# Changing a nanobody against FK506-binding protein 2

The target is FK506-binding protein 2 from Candida glabrata: SKSKSDGLKFEITKKIPISKCKLKALPGDMVSVHYTGSLAENGKVFDSSLRRNEPIQFKLGAGQVIAGWEQGITGMCLGEKRTLHIPPELAYGSRGAGGVIPPNAVLDFDVELVDIARN

The starting nanobody, numbered sequentially along its chain: QVQLQESGGGLVQAGGSLRLSCAASGYNFREYFMGWYRQAPGKEREFVAAIYWDGSANYADSVKGRFTISRDNAKNTVYLQMNSLKPEDTAVYYCAALKFYLLRLYLYWGQGTQVTVSS

The two are predicted to dock like this:
Amino acid sequence: SKSKSDGLKFEITKKIPISKCKLKALPGDMVSVHYTGSLAENGKVFDSSLRRNEPIQFKLGAGQVIAGWEQGITGMCLGEKRTLHIPPELAYGSRGAGGVIPPNAVLDFDVELVDIARN
Amino acid sequence: QVQLQESGGGLVQAGGSLRLSCAASGYNFREYFMGWYRQAPGKEREFVAAIYWDGSANYADSVKGRFTISRDNAKNTVYLQMNSLKPEDTAVYYCAALKFYLLRLYLYWGQGTQVTVSS
Repeated sequence: SKSKSDGLKFEITKKIPISKCKLKALPGDMVSVHYTGSLAENGKVFDSSLRRNEPIQFKLGAGQVIAGWEQGITGMCLGEKRTLHIPPELAYGSRGAGGVIPPNAVLDFDVELVDIARN
Repeated sequence: QVQLQESGGGLVQAGGSLRLSCAASGYNFREYFMGWYRQAPGKEREFVAAIYWDGSANYADSVKGRFTISRDNAKNTVYLQMNSLKPEDTAVYYCAALKFYLLRLYLYWGQGTQVTVSS
């Protein structure tokens, strides 16, 4: 039978102890994230906030980023780091992106949650 | 904003070679991926080649081994060397500057240059 992706997988690469986890990212939050994104197949980096020395900011749960980020960043403690392993159906799918992301690409993201703004 | 001007197109016999150039201005050249796309009459615009920040390249299967993308950061110019040209390579060739924003790829297009390959 045809193999399919199992959905989002991730590892916590910097854990925040429970006693120090004062705030977790939730839908509706404005989050700031540093990241480096690469193709799982060959490790080629296609995007990184670290080159700009500035995190990206977005509203979690608002569909502003790829679905794998929506899933993988929700629940992160402030200051936590993760490596997200994102199957194509939670990223750029069978179409890819402009030839820079090939069709059906699995992506790896190293992410760090550096700020949460909540009202 | 970003401005791109292609040159080097023309009429060439099958088996011949052409070198396309794309002069870029109005942006930080090193922040963008650069790419070439093409559109034949009655067809959708398709990916040809892209060059990453580290100088590595990705190619459409139809042009691998025949086309080479390169960049000259000092001149803010990207090139497409096209060898072993075939009539099916006939198209308008577009230079593109490519940037990710909120994990979505945006393409900024040049005006295009016509390449016609005769038998």

All structures and binding outcomes here are computed predictions, not laboratory measurements.

## 1. Trp53Asn and Phe100Lys

The binder's Trp53, in CDR2, rests against target Arg51, while Phe100, in CDR3, contacts target Phe46, Asp47, Val100 and Ile101. What happens when Trp53Asn and Phe100Lys are made together?

Result: The pair is computed to be strongly unfavorable, so the starting sequence remains the working design. The candidate cannot be placed reliably on the target. Losing aromatic packing and bringing charge to a largely nonpolar patch are plausible causes, but the two changes cannot be judged separately.

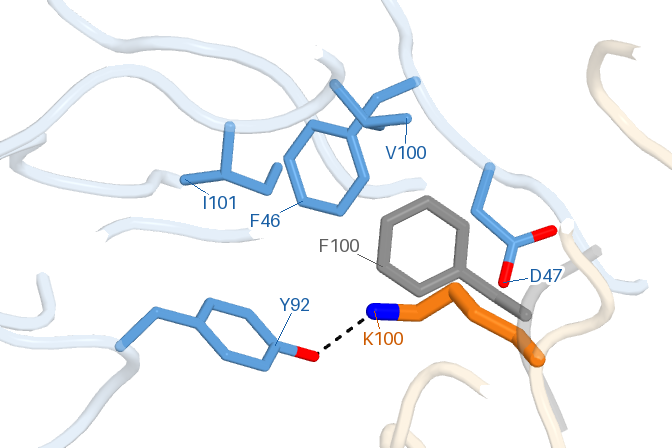
Phe100Lys, with the old side chain in gray, the new one in orange, and target Phe46, Asp47, Tyr92, Val100 and Ile101 in blue. Here and below, any dashes link polar atoms that lie close in one sampled model; the discussion ignores those that don't recur across predictions.

## 2. Asn58Arg

In CDR2, Asn58 hydrogen-bonds to the backbone of target Gly99. How does the longer, positively charged side chain of Asn58Arg fare?

Result: The change is computed to be neutral and is not kept. Arginine preserves the hydrogen bond and reaches target Pro102. Other contacts appear too, including a salt bridge from binder Asp54 to target Lys44, without any clear benefit.

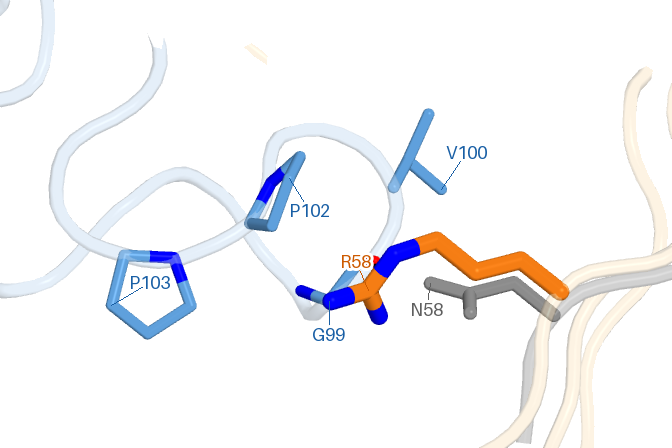
Asn58Arg beside target Gly99, Val100, Pro102 and Pro103.

## 3. Phe100Ile

The binder's Phe100 ring lies against target Phe46, Asp47, Val100 and Ile101. What does Phe100Ile, a smaller but still hydrophobic choice, do?

Result: This candidate is computed to be strongly unfavorable, and Phe100 stays. Isoleucine retains only the Asp47 contact, and among other shifts, binder Leu103 loses target Tyr35. Hydrophobicity alone seems insufficient: spanning this patch probably takes the reach and flat face of a ring.

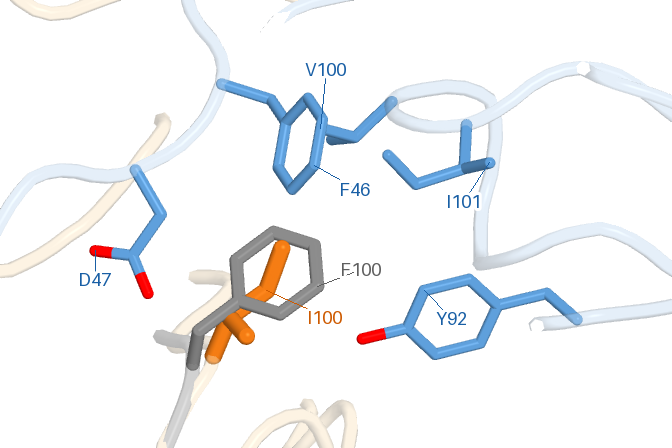
Phe100Ile among target Phe46, Asp47, Tyr92, Val100 and Ile101.

## 4. Leu105Asn

Leu105, in CDR3, sits against target Ala97. What follows from Leu105Asn, which puts a polar side chain of similar size there?

Result: The change is computed to be unfavorable and is dropped. Asparagine still touches Ala97, while binder Phe100 trades target Val100 for Ala97. An amide likely pays to shed water beside alanine's methyl group, which offers no hydrogen bond in return.

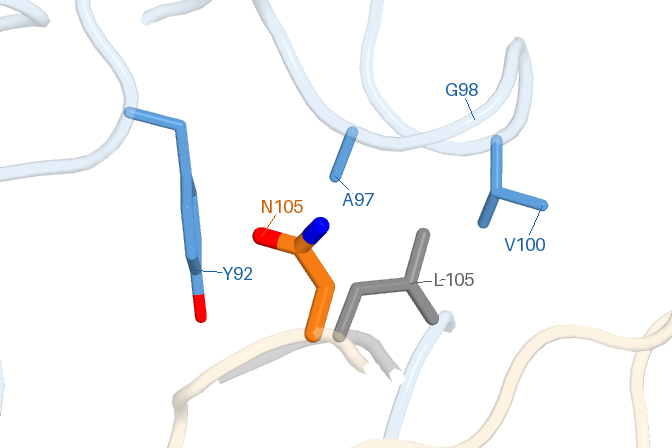
Leu105Asn near target Tyr92, Ala97, Gly98 and Val100.

## 5. Arg104Tyr

Arg104, in CDR3, donates a hydrogen bond to the backbone of target Gly63. How does Arg104Tyr compare?

Result: It is computed to be about even with the working design, which keeps arginine. Tyrosine bonds to the backbone of target Val65 instead and leans on Val65 and Ile66, while binder Tyr37 loses its packing against target Gly98. The gains and losses may cancel.

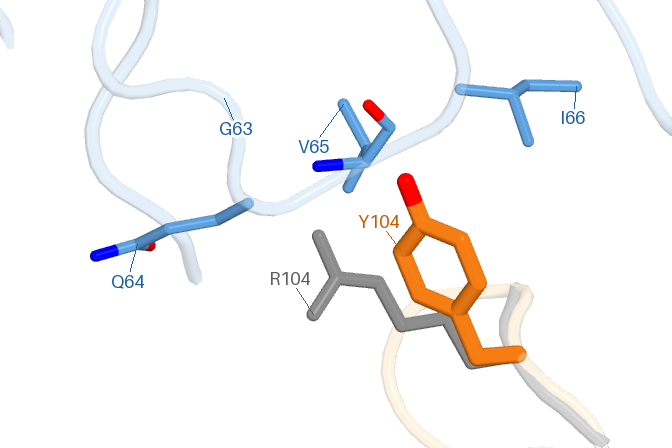
Arg104Tyr alongside target Gly63, Gln64, Val65 and Ile66.

## 6. Arg30Trp

In CDR1, Arg30 uses its backbone to hydrogen-bond with target Arg51. What is the effect of Arg30Trp?

Result: The effect is computed to be neutral, and Arg30 remains. The backbone bond survives, and the indole lies against target Arg51 and Arg52. This position may contribute mainly through its main chain, which both residues supply.

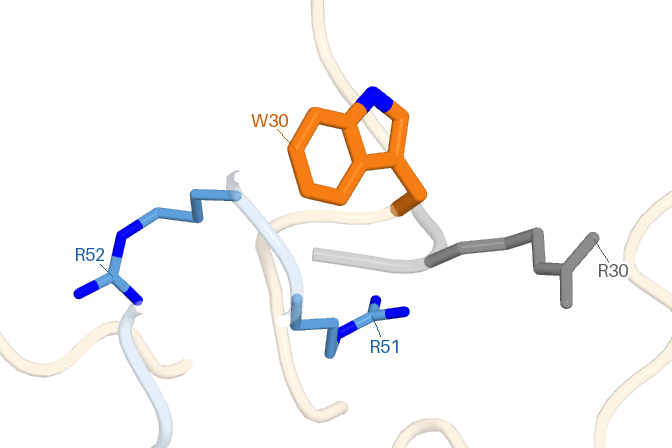
Arg30Trp next to target Arg51 and Arg52.

## 7. Phe33Ile

Phe33, in CDR1, contacts target Phe46. What happens when Phe33Ile exchanges its ring for a branched chain?

Result: The exchange is computed to be favorable and enters the working design. Ile33 only grazes target Phe46 and Val100, but binder Leu98 now meets target Val100, and binder Leu102 meets target Ile56. Less bulk may let CDR3 settle better, although both contacts also appear in candidates that bring no gain.

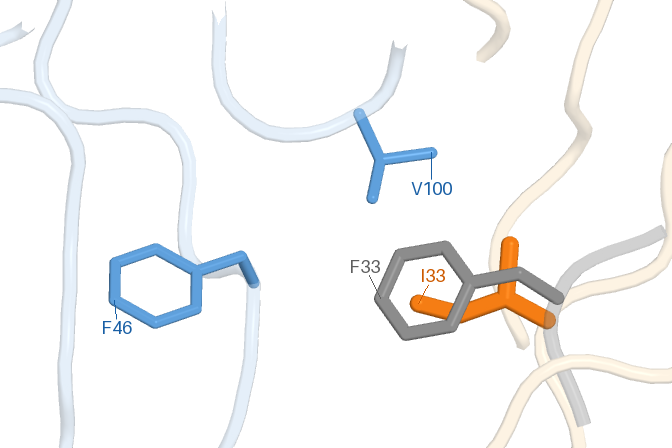
Phe33Ile with target Phe46 and Val100.

## 8. Asn58Asp

The binder's Asn58 still hydrogen-bonds to the backbone of target Gly99. Asn58Asp keeps its shape and adds a negative charge. Which way does the prediction go?

Result: This candidate is computed to be favorable and becomes the working design. Asp58 exchanges the Gly99 bond for a salt bridge with target Lys44. The charge pairing probably outweighs both that bond and the lost contact between binder Tyr52 and target Phe46.

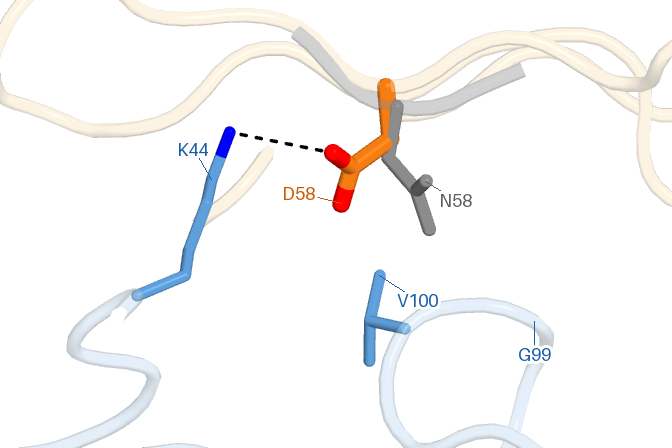
Asn58Asp near target Lys44, Gly99 and Val100.

## 9. Asp58Tyr

With binder Asp58 now paired to target Lys44, how does the large, uncharged ring of Asp58Tyr perform?

Result: Tyrosine is computed to be unfavorable, so Asp58 stays. The ring touches target Leu39, Lys44 and Val100, but the salt bridge is gone, and binder Tyr52 leaves Lys44 and Val100 for target Phe46. The new packing apparently cannot make up for these losses.

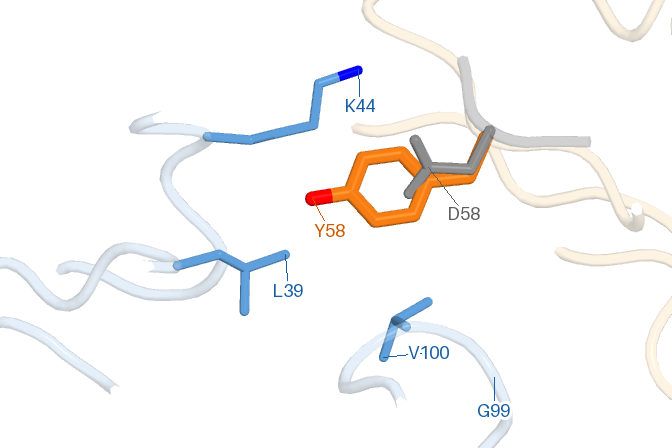
Asp58Tyr among target Leu39, Lys44, Gly99 and Val100.

## 10. Ser56Asp

Ser56, in CDR2, hydrogen-bonds to target Lys44. What comes of placing another acid near that lysine with Ser56Asp?

Result: The change is computed to be neutral and is set aside. Asp56 forms a salt bridge with Lys44, while binder Arg104 loses its bond to target Gly63. Because binder Asp58 already pairs with the lysine, a further acid may add little.

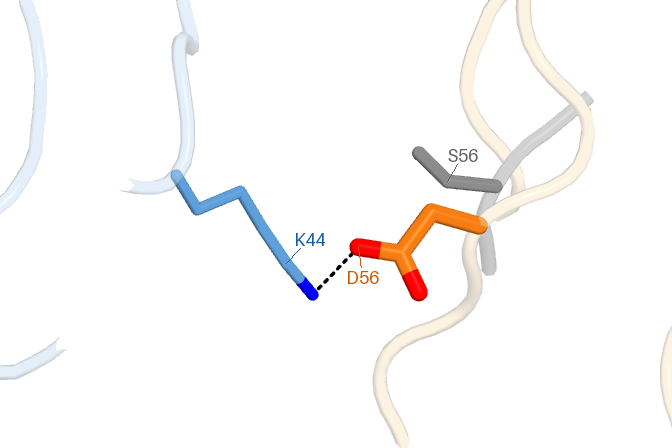
Ser56Asp beside target Lys44.

## 11. Glu31Leu and Arg104Lys

The backbone of Glu31, in CDR1, hydrogen-bonds to target Arg51, and binder Arg104 bonds to the backbone of target Gly63. What do Glu31Leu and Arg104Lys do in combination?

Result: Together they are computed to be favorable, and both join the working design. Leu31 keeps the backbone bond, while Lys104 merely brushes target Gly63, Gln64 and Tyr92. These contacts do not explain the gain, and neither change can be credited alone.

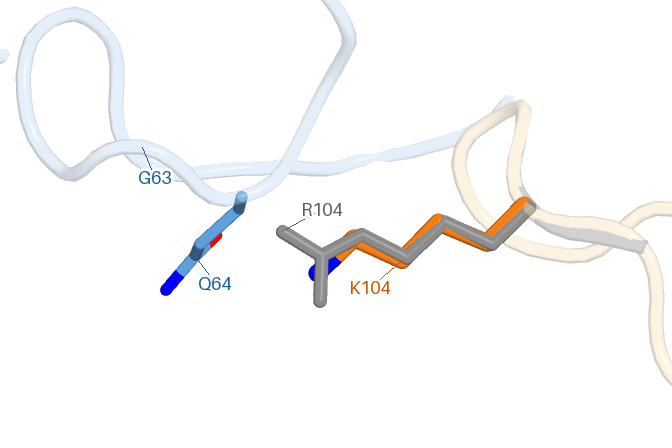
Arg104Lys next to target Gly63 and Gln64.

## 12. Ser56Asp with Leu31 and Lys104

In the updated working design, Ser56 makes only glancing contact with target Lys44. How does Ser56Asp fare in this setting?

Result: Again it is computed to be neutral, and serine stays. The salt bridge to Lys44 forms and binder Lys104 bonds to target Gly63, but the backbone of binder Ala57 loses its hydrogen bond to Lys44. One way of holding the lysine seems to replace another.

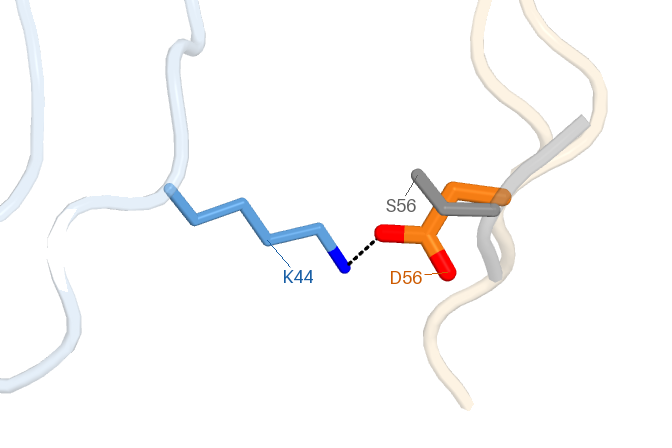
Ser56Asp and target Lys44.

## 13. Trp53Ala

The binder's Trp53 now covers target Val45, Phe46 and Arg51. What happens when Trp53Ala shortens it to a methyl group?

Result: The change is computed to be unfavorable, and tryptophan is retained. Alanine reaches only Arg51. Binder Ile33 and Tyr52 pick up target Phe46, and binder Leu31 packs against Arg51, but these contacts probably cannot replace the broad indole surface.

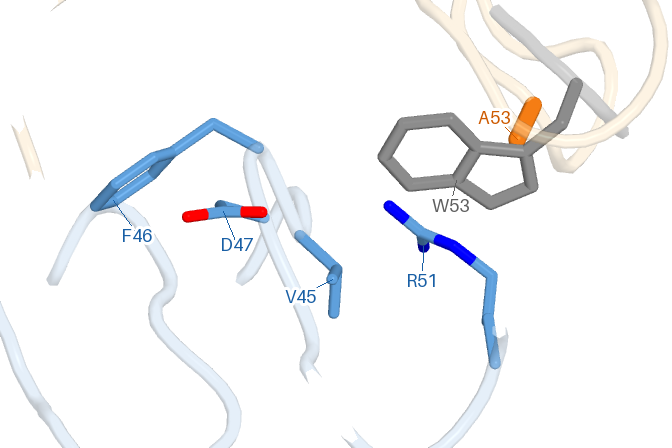
Trp53Ala with target Val45, Phe46, Asp47 and Arg51.

## 14. Ser56Asn

The binder's Ser56 still just skims target Lys44. What does the uncharged amide of Ser56Asn do?

Result: This candidate is computed to be roughly equivalent and is not adopted. Asn56 finds no lasting target contact. Elsewhere, binder Tyr32 gains packing while Tyr37 and Tyr52 lose some. Since serine, aspartate and asparagine fare alike, this side chain probably contributes little.

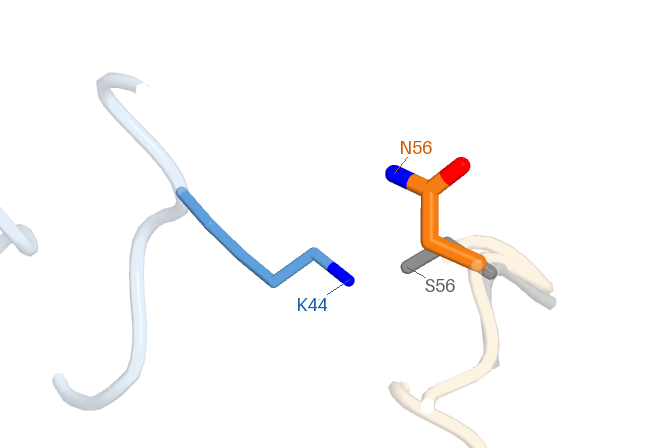
Ser56Asn near target Lys44.

## What this target wants from a binder

The best design carries Glu31Leu, Phe33Ile, Asn58Asp and Arg104Lys. It is computed to be far more favorable than the start, with a confidently predicted interface.

Final sequence: QVQLQESGGGLVQAGGSLRLSCAASGYNFRLYIMGWYRQAPGKEREFVAAIYWDGSADYADSVKGRFTISRDNAKNTVYLQMNSLKPEDTAVYYCAALKFYLLKLYLYWGQGTQVTVSS

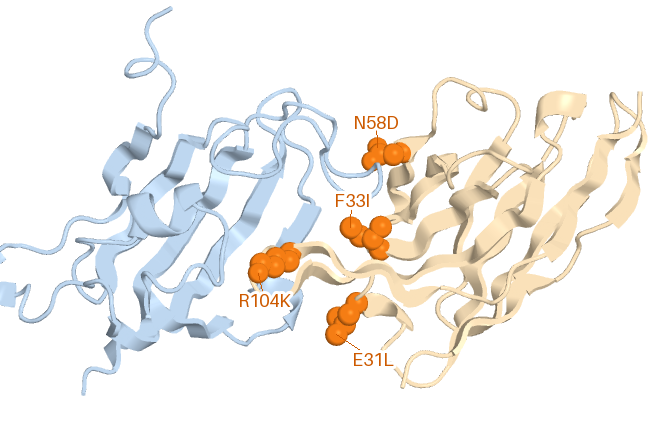
The final complex, with the target in pale blue, the binder in pale orange and side chains that differ from the start as orange spheres.

The predictions favor a hydrophobic CDR3, with an aromatic ring at binder position 100 spanning target Phe46, Asp47, Val100 and Ile101, and leucine at 105 against target Ala97. Binder Leu103 nestles among target Tyr35, Val65, Ile66, Trp69 and Phe109, and framework Tyr37 and Phe47 meet target Gly98 and Gly99, though no candidate tests these positions.

In CDR2, they favor a broad aromatic at 53 and aspartate at 58 to pair with target Lys44. In CDR1, isoleucine is preferred to phenylalanine at 33. Binder positions 30, 56 and 104 tolerate the alternatives tried.

The predictions argue against removing the ring at 53 or 100, putting a polar amide at 105, or trading the salt bridge at 58 for bulk.